# Editing an antibody Fv against COX assembly mitochondrial protein

The target is COX assembly mitochondrial protein from Bilateria: MDSANPDDFLRHVEKDVLIPKIMREKARVLCSDKVEVFTKCCQENGILMPVKCRSENAALKECLIAHYKDPALFEECKQEYLKEREEFRKTGIPLKKRQQQKEANSI

The starting Fv, with heavy (HC) and light (LC) chains each numbered sequentially: VH: QVQLVESGGGLIQPGGSLRLSCAASGFTFSKSGMSWVRQAPGKGLEWVSVISSSGNTYYADSVKGRFTISRDNSKNTLYLQMNSLRAEDTAVYYCARDSVLTRSFDYWGQGTLVTVSS VL: QSALTQPPSASGSPGQSVTISCTGTSSDVISLGLLSWYQQHPGKAPKLMIYEASKRPSGVPDRFSGSKSGNTASLTVSGLQAEDEADYYCSSYISSLNAYVFGGGTKLTVL

The predicted pose of the binder on its target:
């Protein structure tokens, strides 16, 4: 473990759980066009969707995997996470509470 | 403070070539995506090209095969090589910082004018 | 071939609210959850006003707000001021093409 800056240090849970969770959430937004296509197909075909919507599911999976493997997305999610961690260290206010305050100020 | 400064614009004849540069400062250039966006005189914005922090490149159909985006992270500089220029390429060319996370352009340069005319 | 349609103009008086629409085509390729709004004054570079449909960057006044419903995103400018007179563009990302698209722009006039 070699770190020149303590603030750049990532714990195992941060690297292996928390940042990947952020990535999964963002990947669904980034692939939302394919999510909508697959969801519409499932709604139209009901119980037959595993057969009738196979190509739509494959396109969605391909999109999600491409983003999940993208080092650029990991780096930006990491930077977003580190900003949140630093803000919590300064204020003691968790992200959930700050988002509620930010949304209230926006409206 | 983020700063983006375009250069290399000018007057060129149809079929000619031109290379634009964008000097970046105030952020870690190597960890950011970058885009070129253009605006023809009196017209709207048109996205041209993007290069990710990992080096992946994508182009608008109108410029595919003629334009090449590149970056030199050691010089904090973004480039756009424009070949086989046409009159419809006449525009102000902006470089913009791109986010793969938000798919938006949060900082823009002031632009450089490219005029393609006989 | 813009997949995002904006009205060419909008207007309002000082202190009023104005809403600018941005409508995706009926195609399944546009995600309004990634929609952004840009303000451009004459002779100036665009400025990001709204990202991810409704989020406001630091330094953008809270009288600018974004929303979406169905296939339409909206930018609302409340408490209209003279300096809000500008061109406004929506933009989104098309994942199947790895490409951005801009709307045609809306000229906002403050009466």
């Amino acid at each position: 473990m070699d770190s020149a800056n303590p603030d750049d240090f990532l714990r195992h849970v941060e690297k292996d759980v928390l940042i990947p969770k952020i990535m999964r959430e963002k990947a669904r937004v980034l692939c939302s066009d394919k999510v909508e296509v697959f969801t519409k197909c499932c709604q139209e075909n009901g119980i037959l969707m595993p057969v009738k919507c196979r190509s739509e599911n494959a396109a969605l999976k391909e999109c999600l995997i491409a983003h999940y493997k993208d080092p650029a997305l990991f780096e930006e999610c990491k930077q977003e996470y580190l900003k949140e961690r630093e803000e919590f260290r300064k204020t003691g206010i968790p992200l959930k509470k700050r988002q509620q305050q930010k949304e209230a100020n926006s409206i | 403070q983020v700063q983006l400064v375009e250069s290399g614009g000018g007057l060129i004849q149809p079929g000619g070539s031109l290379r634009l540069s964008c000097a970046a400062s105030g952020f870690t250039f190597s960890k950011s995506g970058m885009s070129w966006v253009r605006q023809a005189p009196g017209k709207g914005l048109e996205w041209v090209s993007v290069i990710s922090s990992s080096g992946n490149t994508y182009y608008a159909d109108s410029v595919k095969g003629r334009f090449t985006i590149s970056r030199d992270n050691s010089k904090n500089t973004l480039y756009l090589q424009m070949n086989s220029l046409r009159a419809e390429d006449t525009a102000v060319y902006y470089c913009a910082r791109d986010s793969v996370l938000t798919r938006s352009f949060d900082y823009w340069g002031q632009g450089t004018l490219v005029t393609v005319s006989s | 071939q813009s997949a995002l349609t904006q009205p060419p103009s909008a207007s309002g008086s000082p202190g009023q609210s104005v809403t600018i629409s941005c409508t995706g085509t009926s195609s399944d390729v546009i995600s309004l959850g990634l929609l952004s709004w840009y303000q451009q004054h004459p002779g100036k570079a665009p400025k990001l006003m709204i990202y991810e449909a409704s989020k406001r960057p630091s330094g953008v006044p809270d009288r600018f707000s974004g929303s979406k419903s169905g296939n339409t995103a909206s930018l609302t400018v409340s408490g209209l001021q003279a300096e809000d007179e500008a061109d406004y563009y929506c933009s989104s990302y098309i994942s199947s093409l790895n490409a951005y698209v801009f709307g045609g722009g809306t000229k906002l006039t403050v009466l």

Every structure here, and every gain or loss of binding, is computed rather than measured.

## Design 1: HC p.Arg103Leu

Problem: Evaluate HC p.Arg103Leu: is the predicted binder better, worse or equivalent?

Solution: Much worse. In the parent, here the starting Fv, Arg103 of CDR-H3 lies against target Leu30. The variant cannot be placed reliably. Leucine might seem to suit a greasy neighbor, so arginine's reach or charge probably matters.

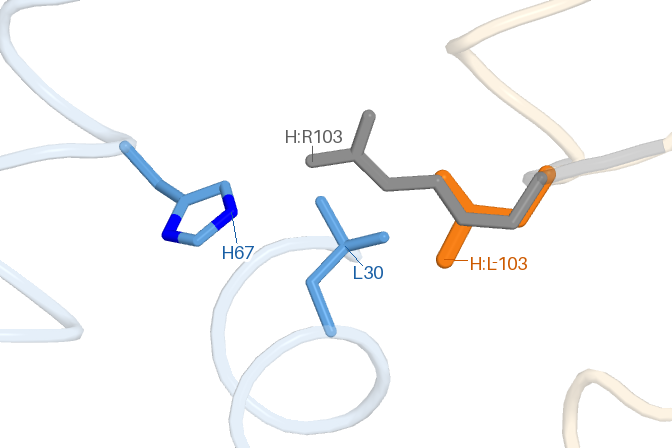
HC p.Arg103Leu, laid onto the parent's pose near target Leu30 and His67, with the old side chain gray, the new orange and target residues blue. Throughout, dashed lines are the polar contacts of just the one model drawn; the text counts only contacts that most of the models share.

## Design 2: HC p.Ser53Leu + LC p.Asp28Ser + LC p.Glu52Asp

Problem: Is this variant predicted to bind more tightly than the parent?

Solution: No, more weakly. In the parent, HC Ser53 (CDR-H2) grazes target Ala72, LC Asp28 (CDR-L1) rests on Val37, and LC Glu52 (CDR-L2) brushes Lys26. The variant's pose is uncertain, and no single edit can be blamed.

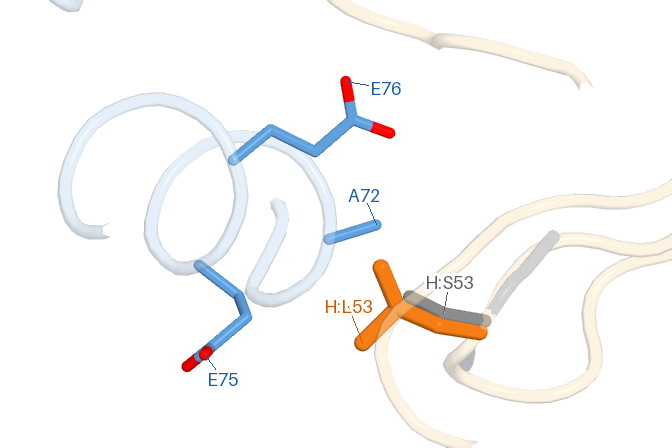
HC p.Ser53Leu near target Ala72, Glu75 and Glu76.

## Design 3: HC p.Leu101Ser

Problem: If the parent acquires HC p.Leu101Ser, which way does predicted binding move?

Solution: Probably nowhere. Leu101 of CDR-H3 packs against target Lys26, Glu76 and Glu80, and its backbone hydrogen-bonds to Glu76. Serine loses Glu80 but keeps the rest and adds a side-chain hydrogen bond to Glu76, apparently an even trade. The parent stays.

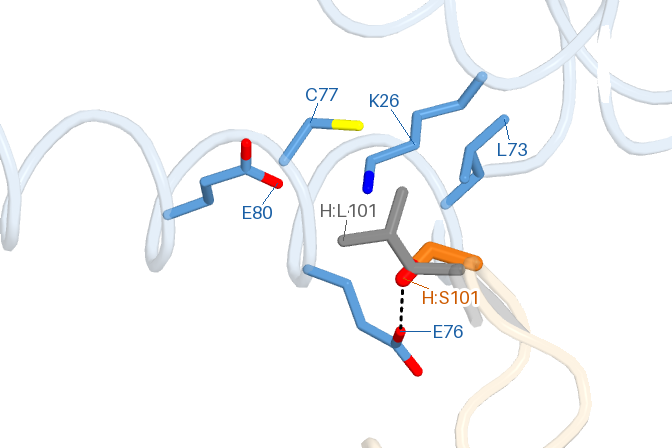
HC p.Leu101Ser among target Lys26, Leu73, Glu76, Cys77 and Glu80.

## Design 4: HC p.Ser99Lys + HC p.Leu101Glu + LC p.Tyr51Phe

Problem: Do these edits leave modelled binding intact?

Solution: No, they impair it severely. The parent's CDR-H3 residues Ser99 and Leu101 both hydrogen-bond to target Glu76, while LC framework Tyr51 makes no lasting contact. No dependable pose emerges. A glutamate facing Glu76 and Glu80 could be repelled, but that edit is not isolated.

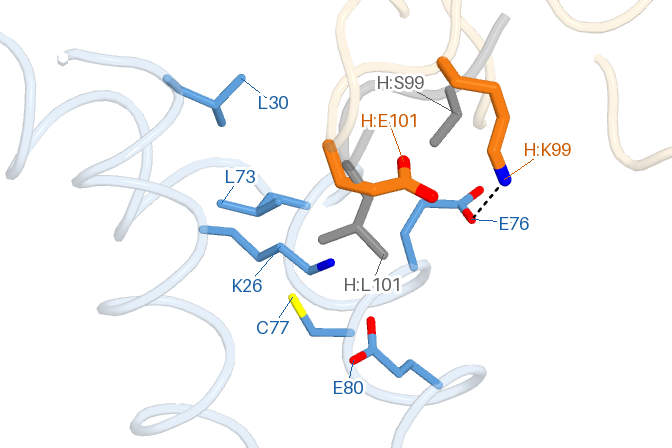
HC p.Ser99Lys + HC p.Leu101Glu near target Lys26, Glu76 and Glu80.

## Design 5: HC p.Phe29Arg + HC p.Asp98Glu + LC p.Gly33Ile

Problem: Is this combination predicted to be a better, worse or equivalent binder?

Solution: Worse. HC position 29 (CDR-H1) goes from no stable contact to a salt bridge with target Asp2, and HC position 98 (CDR-H3) still just grazes Glu76. LC position 33 (CDR-L1) goes from brushing Val29 to packing on Ser32, while LC Asp28 loses Val37. These contacts do not clearly explain the decline.

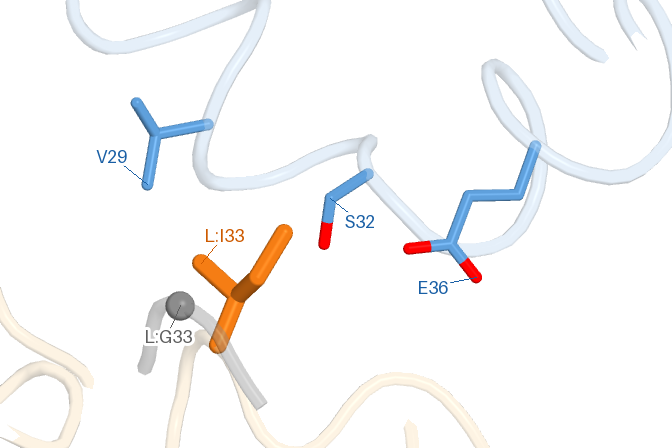
LC p.Gly33Ile near target Val29, Ser32 and Glu36.

## Design 6: HC p.Ser99Val

Problem: Does the model have HC p.Ser99Val binding more tightly than the parent?

Solution: No, far more weakly. Valine lacks the hydroxyl that Ser99 offers target Glu76, and the pose becomes unreliable. This particular parent may depend on that hydrogen bond.

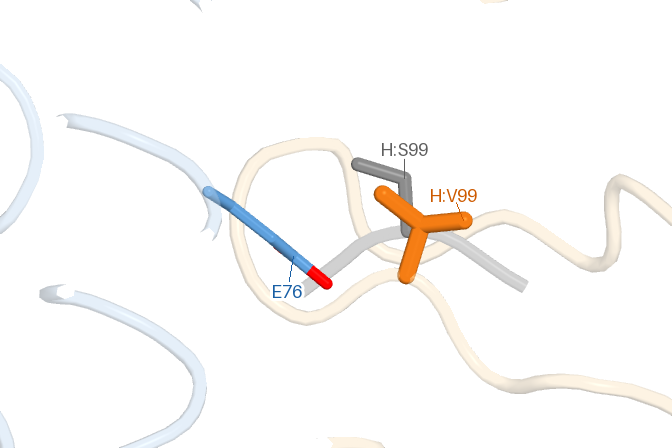
HC p.Ser99Val beside target Glu76.

## Design 7: HC p.Asp98Thr + LC p.Ser95Pro

Problem: With these edits, which way is binding expected to move?

Solution: Downward, most likely. In the parent, HC Asp98 hardly reaches target Glu76, whereas LC Ser95 (CDR-L3) hydrogen-bonds to Asp33 and Lys34. The variant has no trustworthy pose. Proline cannot donate hydrogen bonds, a plausible cause, though threonine may contribute.

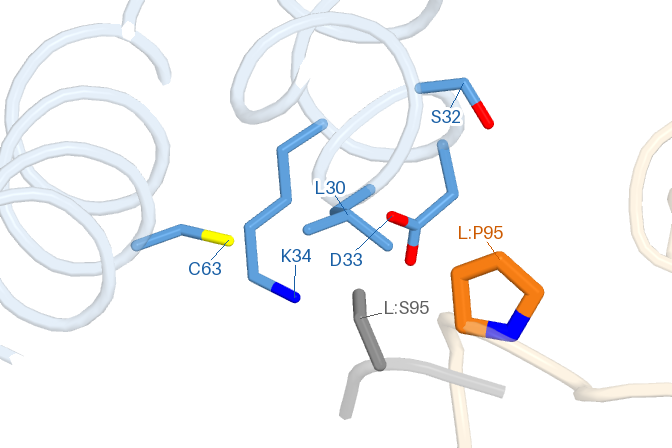
LC p.Ser95Pro near target Leu30, Asp33 and Lys34.

## Design 8: HC p.Ser99Asp

Problem: Does HC p.Ser99Asp preserve predicted binding?

Solution: No, it damages it badly, and the model finds no convincing pose. Serine's hydrogen-bond donor gives way to a carboxylate, which probably repels target Glu76.

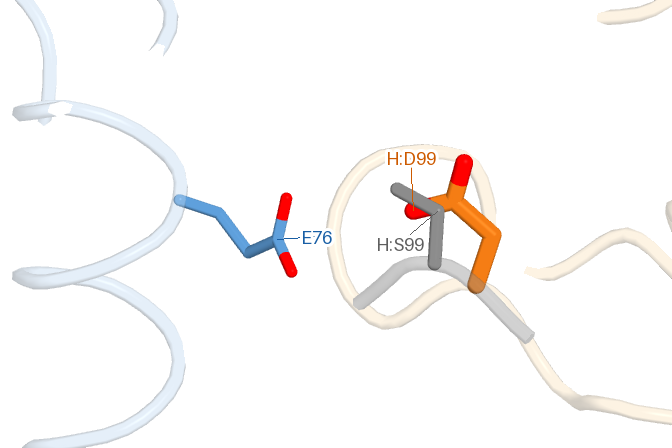
HC p.Ser99Asp beside target Glu76.

## Design 9: LC p.Glu52Arg

Problem: Evaluate LC p.Glu52Arg: better, worse or equivalent in the prediction?

Solution: Far worse. Glu52 only skims target Lys26, yet with arginine the placement is uncertain. Reversing the charge next to a lysine may replace attraction with repulsion.

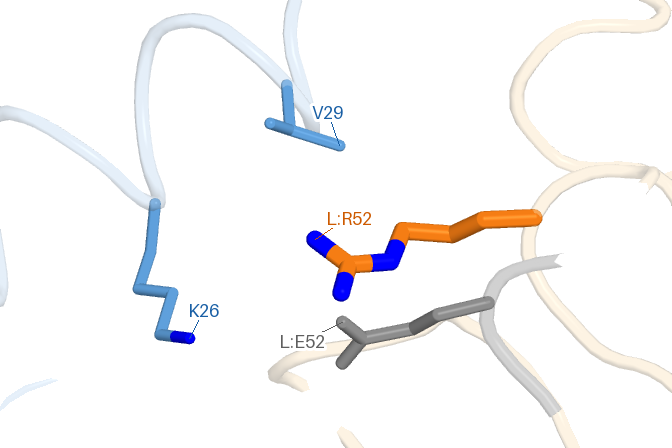
LC p.Glu52Arg near target Lys26 and Val29.

## Design 10: HC p.Leu101His + LC p.Tyr51Lys + LC p.Ser96Asp

Problem: Is tighter binding predicted for this variant?

Solution: No, much weaker binding. The parent's HC Leu101 sits against target Lys26, Glu76 and Glu80, LC Tyr51 has no regular partner, and LC Ser96 (CDR-L3) lightly meets Asp33 and Lys34. With no reliable pose, the effects of the ring and the new charges cannot be separated.

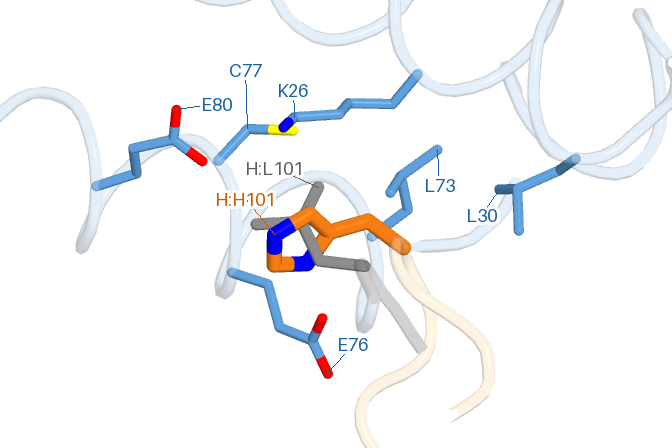
HC p.Leu101His near target Lys26, Glu76 and Glu80.

## Design 11: LC p.Gly33Ile

Problem: If the parent acquires only LC p.Gly33Ile, where does predicted binding go?

Solution: Upward, most likely, and this becomes the parent. Glycine grazes target Val29, while isoleucine grazes both Val29 and Ser32. Elsewhere, HC Ser54 gains target Pro71, HC Leu101 swaps Glu80 for Leu73, and LC Val29 replaces LC Asp28 against Val37. LC Lys55 also ceases to lie near the like-charged target Lys26. The benefit may come from this resettling more than from isoleucine's own contacts.

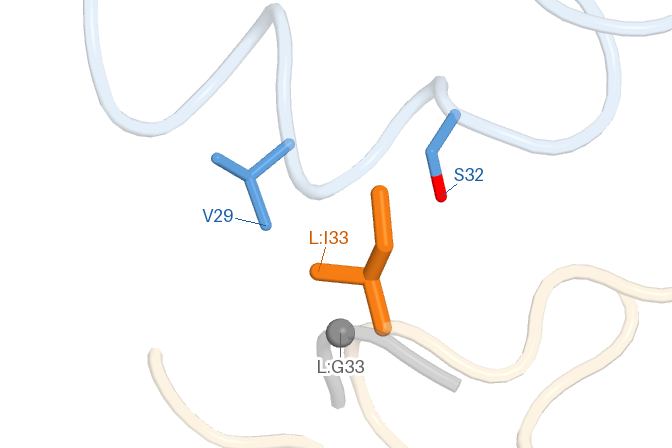
LC p.Gly33Ile near target Val29 and Ser32.

## Design 12: HC p.Lys31Arg + HC p.Ser54Asn

Problem: Do these edits leave computed binding intact?

Solution: No, they impair it. Arg31 (CDR-H1) keeps lysine's packing and salt bridge with target Glu75 but lies near the positive Lys78. Asn54 (CDR-H2) only brushes Asp70 and Pro71, where serine packed on Pro71. LC Glu52 gains a salt bridge to Lys26, but CDR-L1 loses packing on target Ser32, Asp33 and Val37. The losses seem to prevail, and either edit could be responsible.

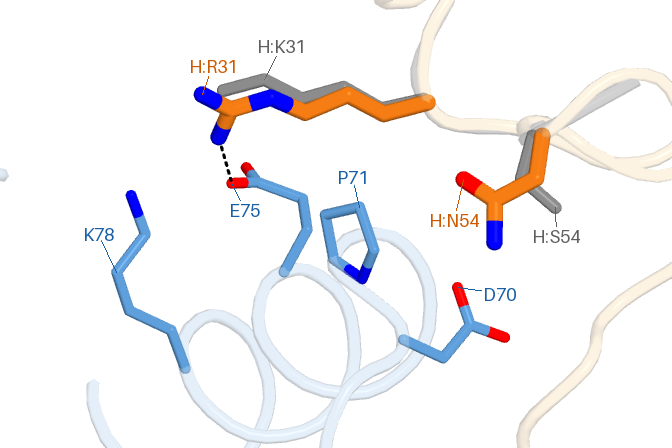
HC p.Lys31Arg + HC p.Ser54Asn near target Asp70, Pro71, Glu75 and Lys78, with the old binder laid onto the new pose.

## Design 13: HC p.Val100Ala

Problem: Is HC p.Val100Ala predicted to be better, worse or equivalent?

Solution: Worse. Val100 of CDR-H3 packs against target Leu73 and Glu76. Alanine keeps the backbone hydrogen bond to Glu76 but packs on Ala72 instead, suggesting that it is too small to cover this helical patch. LC Ser95 also loses its bond to target Lys34, and LC Lys55 again approaches Lys26.

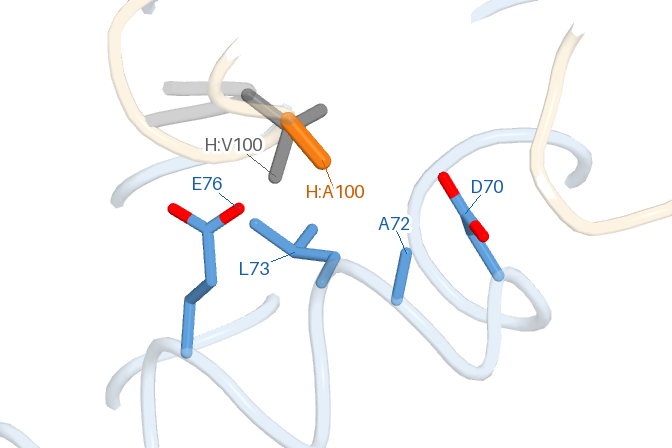
HC p.Val100Ala near target Ala72, Leu73 and Glu76.

## Design 14: HC p.Ser99Val + HC p.Leu101Ser

Problem: Is this pair predicted to bind more tightly than the parent?

Solution: Yes, and both edits are carried forward. Val99 gives up the hydrogen bond to target Glu76 and barely meets it. Ser101 drops leucine's packing on Leu73 and Glu76, keeps Lys26 and the backbone bond, and adds a side-chain bond to Glu76. The pose shifts: HC Ser53 bonds to the Ala72 backbone, while HC Ser54 and HC Val100 lose their packing.

Ser101 may take over the lost hydroxyl's job, which would explain why valine fares so differently from Design 6. This parent also carries LC Ile33, however, so the comparison is imperfect.

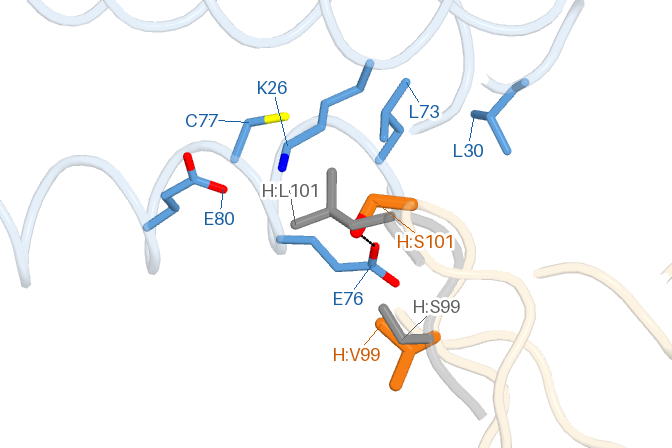
HC p.Ser99Val + HC p.Leu101Ser near target Lys26, Leu73 and Glu76.

## Design 15: HC p.Phe29Arg

Problem: If the parent takes HC p.Phe29Arg alone, which way does modelled binding move?

Solution: Downward, most likely. Neither residue touches the target consistently, and LC Ser31 even gains a hydrogen bond to target Ser32, so contacts do not explain it. Phenylalanine here usually supports CDR-H1 from within, and its loss might also account for Design 5.

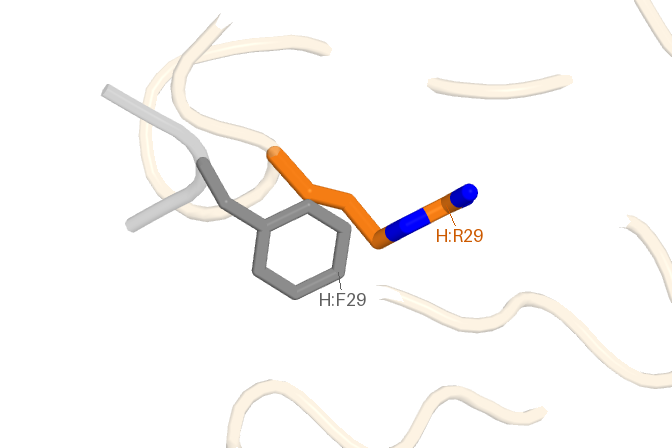
HC p.Phe29Arg, with no target residue close enough to draw.

## Design 16: HC p.Asp98Glu + HC p.Ser104Thr + LC p.Ser95Asn

Problem: Do these edits leave predicted binding intact?

Solution: Yes, and they improve it, giving a new parent. In CDR-H3, position 98 still skims target Glu76 and position 104 still has no steady partner. LC Ser95 by now only brushes Asp33 and Lys34, whereas asparagine packs on Asp33 and hydrogen-bonds to it and to the Leu30 backbone. The longer amide offers a plausible explanation, but no variant isolates it.

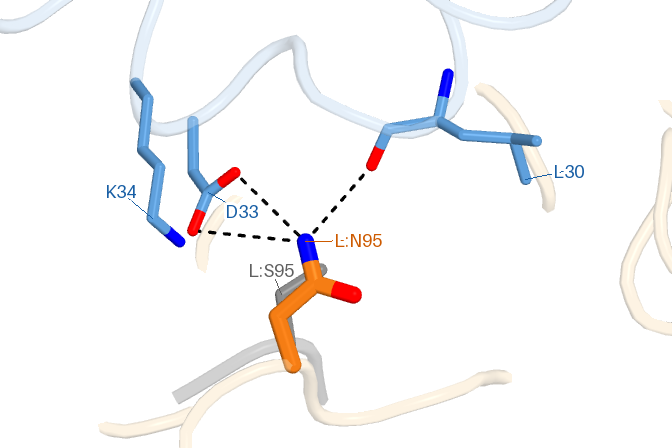
LC p.Ser95Asn near target Leu30, Asp33 and Lys34.

## Design 17: HC p.Ser53Gly + HC p.Val100Thr + LC p.Ile33Pro

Problem: Evaluate this combination: is the predicted binder better, worse or equivalent?

Solution: Worse. HC Gly53 loses serine's hydrogen bond to the target Ala72 backbone. HC Thr100 keeps the backbone bond to Glu76 and adds one through its hydroxyl, and LC Pro33 packs on Ser32, which isoleucine only grazed. HC Ser54 and LC Ser31 gain bonds to Asp70 and Ser32, respectively. The lost bond or altered loop shapes may outweigh these gains, but the cause is unresolved.

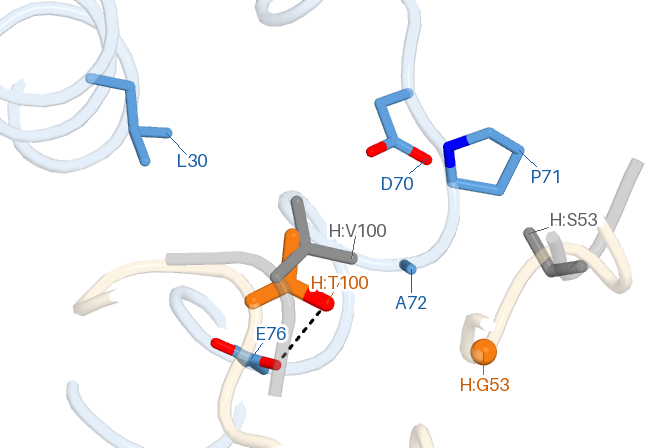
HC p.Ser53Gly + HC p.Val100Thr near target Asp70, Ala72 and Glu76.

## The best design

Design 16 is best overall, with a confidently modelled interface and far better predicted binding than the start. It carries HC p.Asp98Glu + HC p.Ser99Val + HC p.Leu101Ser + HC p.Ser104Thr + LC p.Gly33Ile + LC p.Ser95Asn.

Its sequence: VH: QVQLVESGGGLIQPGGSLRLSCAASGFTFSKSGMSWVRQAPGKGLEWVSVISSSGNTYYADSVKGRFTISRDNSKNTLYLQMNSLRAEDTAVYYCAREVVSTRTFDYWGQGTLVTVSS VL: QSALTQPPSASGSPGQSVTISCTGTSSDVISLILLSWYQQHPGKAPKLMIYEASKRPSGVPDRFSGSKSGNTASLTVSGLQAEDEADYYCSSYINSLNAYVFGGGTKLTVL

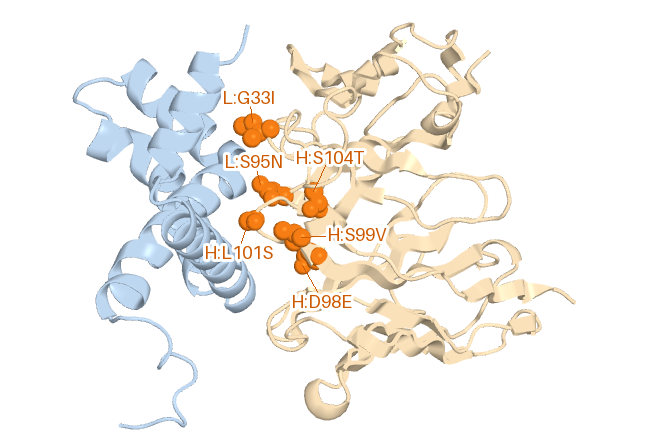
The final complex, with the target pale blue, the binder pale orange and side chains that differ from the start as orange spheres.

## What this target wants from a binder

The predictions favor hydrogen-bond donors around target Glu76: the backbones of HC Val100 and HC Ser101, plus a serine hydroxyl at HC 99 or 101. On the same helix, HC Lys31 supplies a positive charge for Glu75, and HC Ser53 a small polar group for the Ala72 backbone.

On the helix bearing target Val29, Leu30 and Asp33, they favor hydrophobic packing from LC Leu34, the long side chain of HC Arg103 and a hydrogen-bonding residue such as asparagine at LC 95. Isoleucine is preferred to glycine at LC 33.

They disfavor an acid at HC 99 beside Glu76, arginine at LC 52 beside Lys26, leucine at HC 103, alanine at HC 100 and arginine in place of HC Phe29. Valine at HC 99 is favored only in the company of HC Ser101 and LC Ile33.